Minibinder variants against a Paenibacillaceae acyl carrier protein

The starting design was a 90-residue helical minibinder that rested its first two helices against acyl carrier protein (ACP) from Paenibacillaceae. All structures and binding effects described here were computed, not measured.

Target sequence: MTEIRKQIGSILSEVLNTPIPPQGNPKRGELPNWDSLKHMELILRLEEQFDVRFSIREVAGIQSLDDIARIIEVKS

Starting binder sequence: SAQKQMDEAVEIFDKLADKVPPKERAKVLLFMAELAQLREAGAPAEAFLNTRAQLLKVVKEANVPESIKKSSEKAINVFVDLVIKEAEAN

Binder residues V10, D14, L29 and M32 gathered around target I56, while A26, L30 and A33 extended the nonpolar contact to target M40, L44, V59 and A60. Binder D18 and R25 formed salt bridges with target R53 and E47, respectively. Each variant was made from, and compared with, the parent sequence, meaning the best design up to that point.

Predicted engagement of the target by the V10I, D14G, D18E variant waned sharply, and no reliable complex emerged. Binder V10 had touched target I56, D14 had hydrogen-bonded to its backbone, and D18 had paired with target R53. Glycine removes a hydrogen-bonding side chain and tends to destabilize helices, but no single substitution could be blamed.

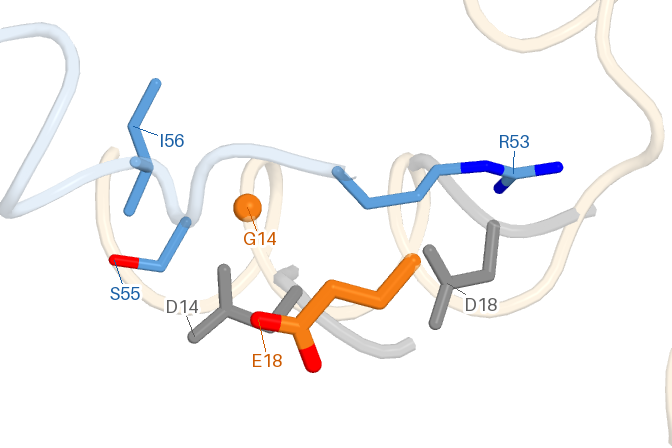
D14G and D18E near target R53, S55 and I56, with old side chains gray, new ones orange and target residues blue. Dashes in these pictures mark polar contacts in a single prediction; the discussion ignores those that don't recur across predictions.

With F13L in place, the binder was predicted to bind far better, and this became the parent sequence. Both phenylalanine and leucine only grazed target I56 from helix 1, so the contacts did not explain the gain.

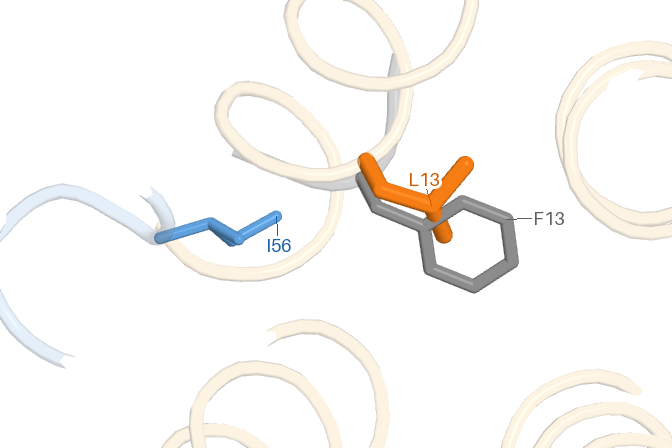
F13L beside target I56.

When M32W, A33Y and Q37S were introduced into helix 2, modelled binding declined steeply. Binder W32 still met target I56, but Y33 left V59 for target R28, S36 and H39, hydrogen-bonding to R28, and S37 lost the bond to the target A60 backbone. The binder shifted, perhaps to accommodate the larger rings, and its A26 left target M40.

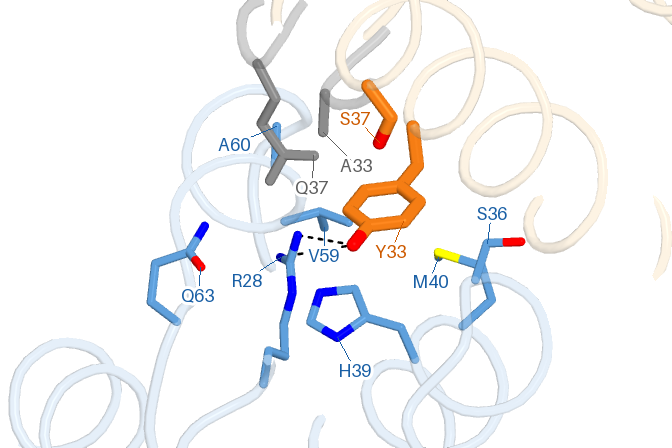
A33Y and Q37S near target R28, S36, H39, V59 and A60.

The binder with D14W was expected to bind about as avidly as the parent sequence, which was retained. Aspartate had lain against target S55 and I56, whereas tryptophan met the nonpolar M40, I43 and V59 in a different binding arrangement. The tie therefore did not show that tryptophan fitted the original site.

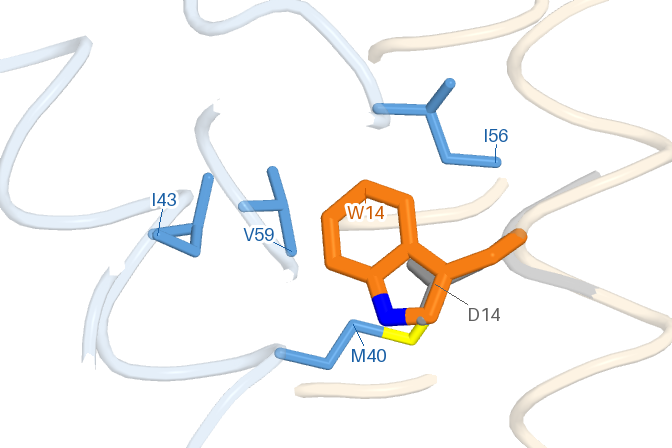
D14W with target M40, I43, I56 and V59, the old binder overlaid on the new arrangement.

According to the structural model, K27R, L29V and A36K together greatly decreased binding. Binder position 27 remained at the fringe of target M40, and K36 leaned on target A60. The shorter V29 lost target S55, and binder A26 lost M40. Poorer packing along helix 2 was a possible cause.

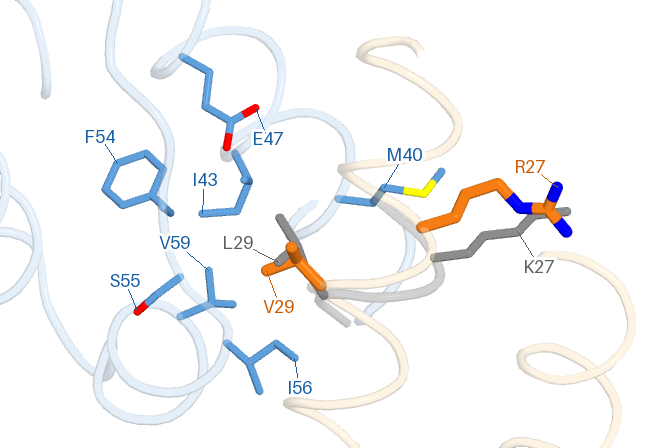
L29V and K27R near target M40, S55, I56 and V59.

Computed engagement by the D7K, L13V, D18E variant fell markedly. Binder K7 lost the salt bridge that D7 had made with target R57, and E18 traded its bridge with target R53 for a backbone hydrogen bond. Added contacts, including binder V13 against target I56, did not compensate, suggesting that the charge pairs mattered.

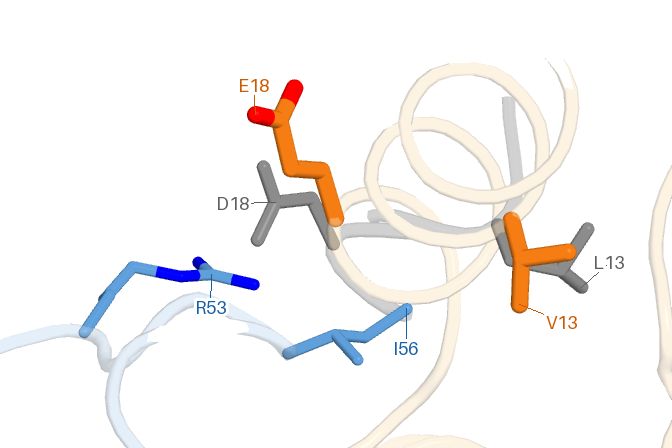
D18E and L13V with target R53 and I56.

With M32L in place, predicted binding was far worse, and the binder could not be placed with confidence. Methionine had rested against target I56, and branched leucine may have lacked the reach or flexibility to do the same.

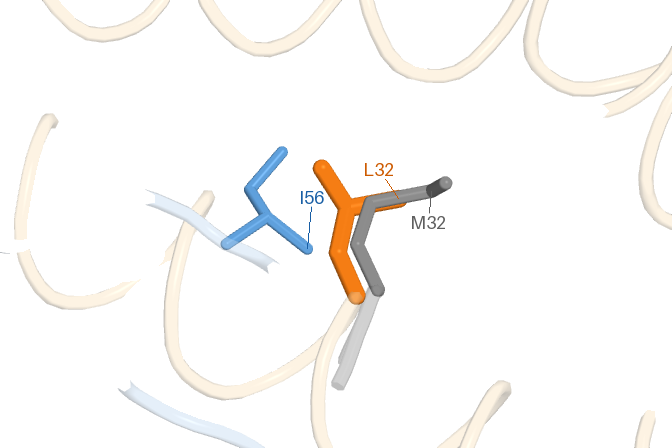
M32L beside target I56.

When D18F, P22I and R25K were introduced, predicted binding dropped steeply, leaving no dependable arrangement. Binder P22 had only brushed target L44, but D18 and R25 had supplied salt bridges to target R53 and E47. Disruption of that polar network was a plausible cause, though the substitutions were not separated.

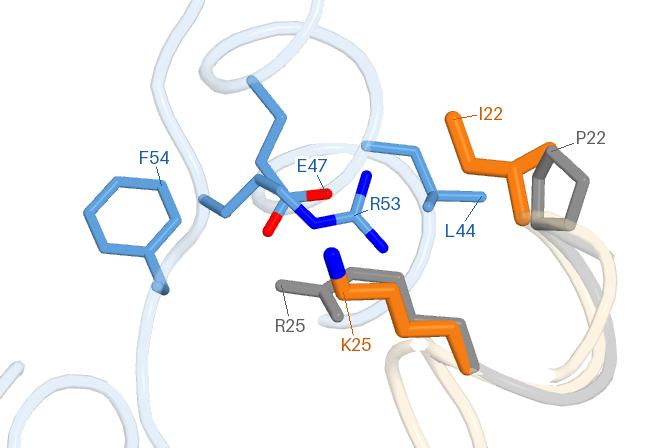
R25K and P22I, overlaid on the earlier arrangement, with target L44, E47, R53 and F54.

The binder with L29M was expected to bind far less avidly than the parent sequence. Leucine had contacted target S55, I56 and V59, while methionine kept only V59. The unbranched chain apparently filled this central site less well, despite being similarly hydrophobic.

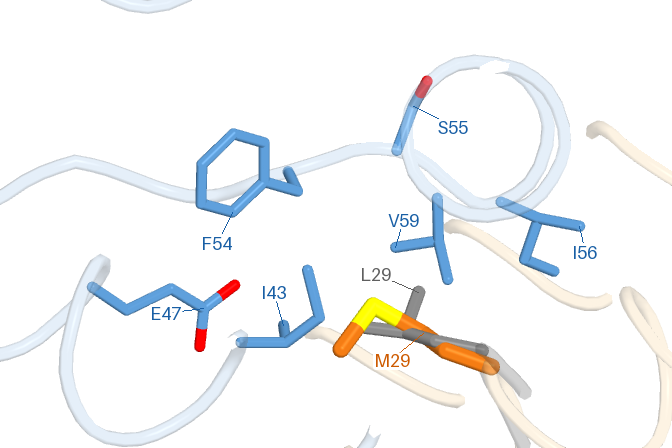
L29M near target S55, I56 and V59.

According to the model, L29W increased binding, and it joined F13L in the parent sequence. Tryptophan kept target I56 and V59 and reached M40, I43, L44 and E47. Its broad ring probably covered enough nonpolar surface to outweigh binder A26 losing target M40 and binder A33 losing V59 and A60.

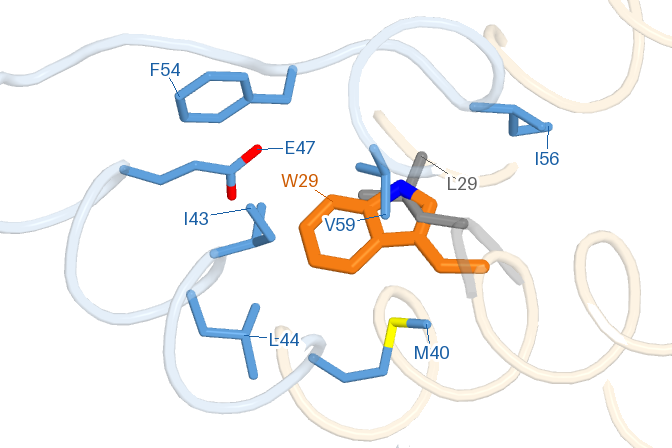
L29W among target M40, I43, L44, E47, I56 and V59.

Predicted engagement by the L30G variant weakened greatly. Leucine had lain against target M40, which glycine scarcely reached, and binder R25 lost its hydrogen bond to the target F54 backbone. With tryptophan next door, helix 2 may have needed a side chain here to stay seated.

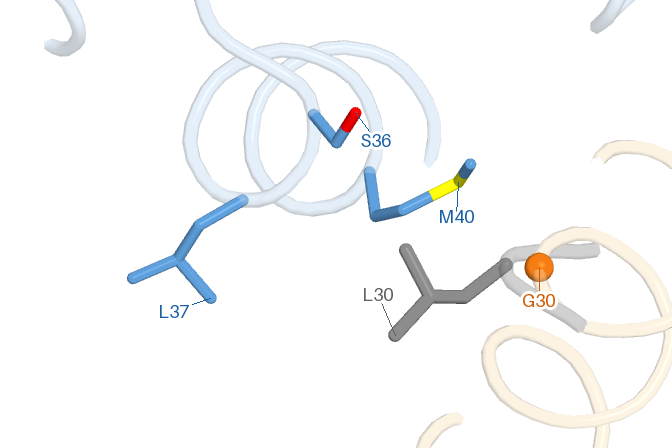
L30G near target S36, L37 and M40.

With L30F in place, the binder was predicted to bind about the same, and leucine stayed. Phenylalanine kept the contact with target M40 and added S36 and L37, but the wider coverage brought no evident benefit.

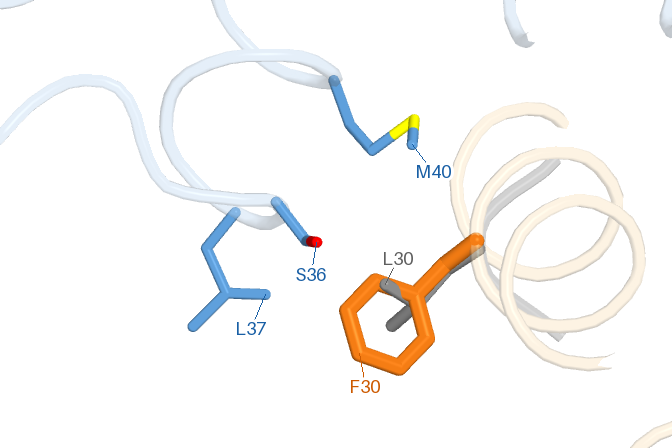
L30F near target S36, L37 and M40.

When Q37E was introduced, modelled binding held roughly steady, and the parent sequence stood. Glutamine had no persistent target contact in this background, and glutamate merely skimmed target S36. Binder R25 again lost its bond to the target F54 backbone, so that loss was not always costly.

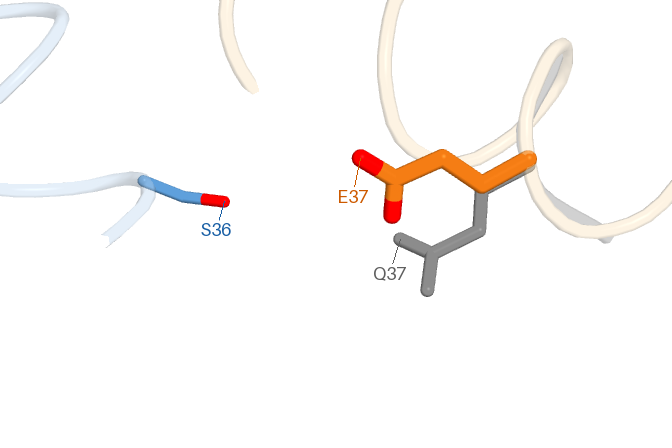
Q37E beside target S36.

The binder with D81K was expected to bind about as avidly as the parent sequence and was not carried forward. This helix 4 position made no lasting target contact with either charge, which probably explained its tolerance.

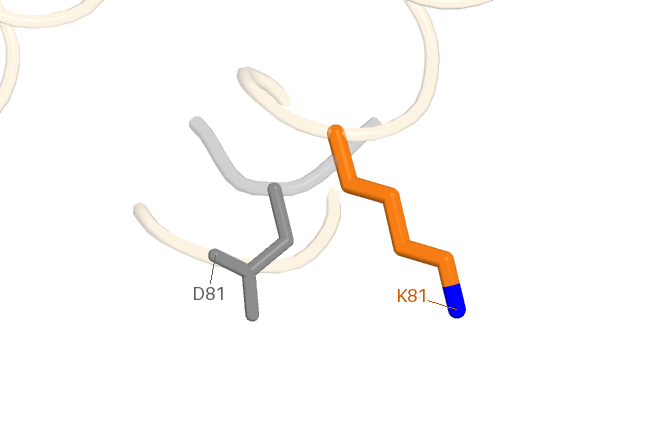
D81K, with no target residue close enough to draw.

In the structural model, R25N greatly decreased binding and left no trustworthy complex. From helix 2, arginine had paired with target E47, hydrogen-bonded to the F54 backbone and lain against R53 despite their like charges. Short, neutral asparagine could form no salt bridge and probably could not span those partners.

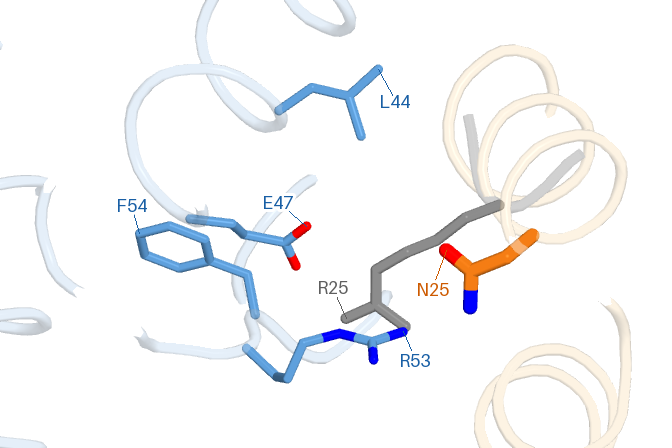
R25N near target L44, E47, R53 and F54.

Predicted engagement by the W29L, L30G, E61G variant intensified, making it the parent sequence. The restored binder L29 contacted target F54, I56 and V59, and A33 regained target V59 and A60. Binder G30 hardly reached target M40, but its neighbor F31 now did, which may explain why glycine was tolerated here and not beside W29. Position 61, in helix 3, had no steady target contact before or after, and the contribution of each substitution remained unresolved.

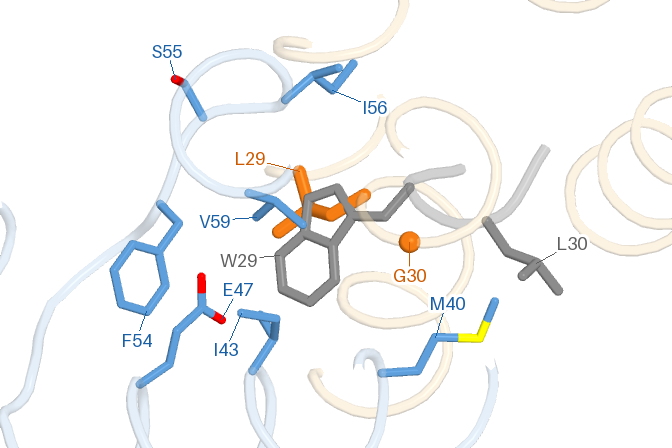
W29L and L30G near target M40, I43, F54, I56 and V59.

With Q37E placed in this new parent sequence, predicted binding was about the same, and glutamine was kept. Its hydrogen bond to target R28 became a salt bridge, whose attraction may have been offset by the cost of stripping water from the charges.

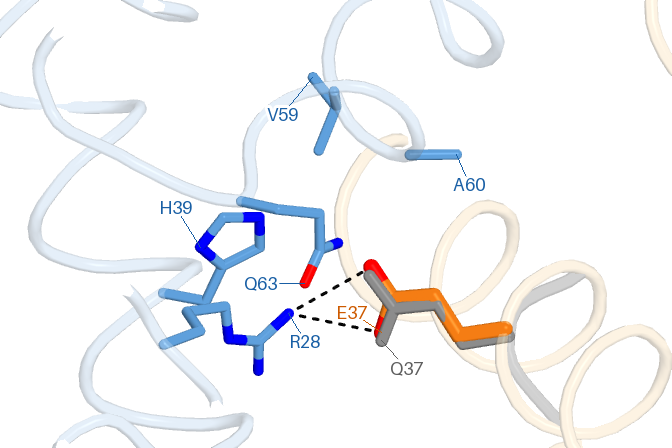
Q37E near target R28, H39 and A60.

The best design overall came from the W29L, L30G, E61G variant. It differed from the start by F13L, L30G and E61G, had a confidently modelled interface, and was predicted to bind far better than the starting design.

Final binder sequence: SAQKQMDEAVEILDKLADKVPPKERAKVLGFMAELAQLREAGAPAEAFLNTRAQLLKVVKGANVPESIKKSSEKAINVFVDLVIKEAEAN

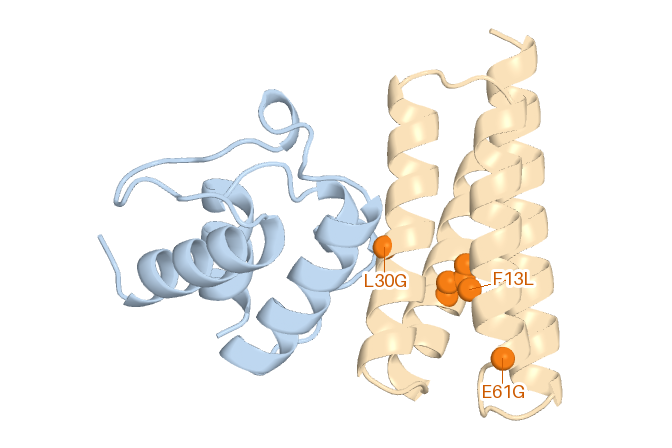
The final complex, with the target pale blue, the binder pale orange and side chains that differ from the start as orange spheres.

The predictions favored a nonpolar center on target I56, V59 and A60, supplied by binder V10, L29, a flexible M32 and a small A33, with leucine preferred to phenylalanine at position 13. Binder position 29 accepted leucine or tryptophan, but methionine fared poorly. Target M40 appeared to want hydrophobic cover, from leucine or phenylalanine at binder position 30 or from F31. Around this center, the favored designs kept a long, positive R25 against target E47, aspartates 7 and 18 against target R57 and R53, and D14 at the target I56 backbone. Glutamine and glutamate served about equally at binder position 37.

The predictions argued against R25N, M32L and glycine beside W29. Less directly, since several substitutions came together, they also argued against disturbing the helix 1 aspartates or crowding binder positions 32 and 33 with aromatic rings.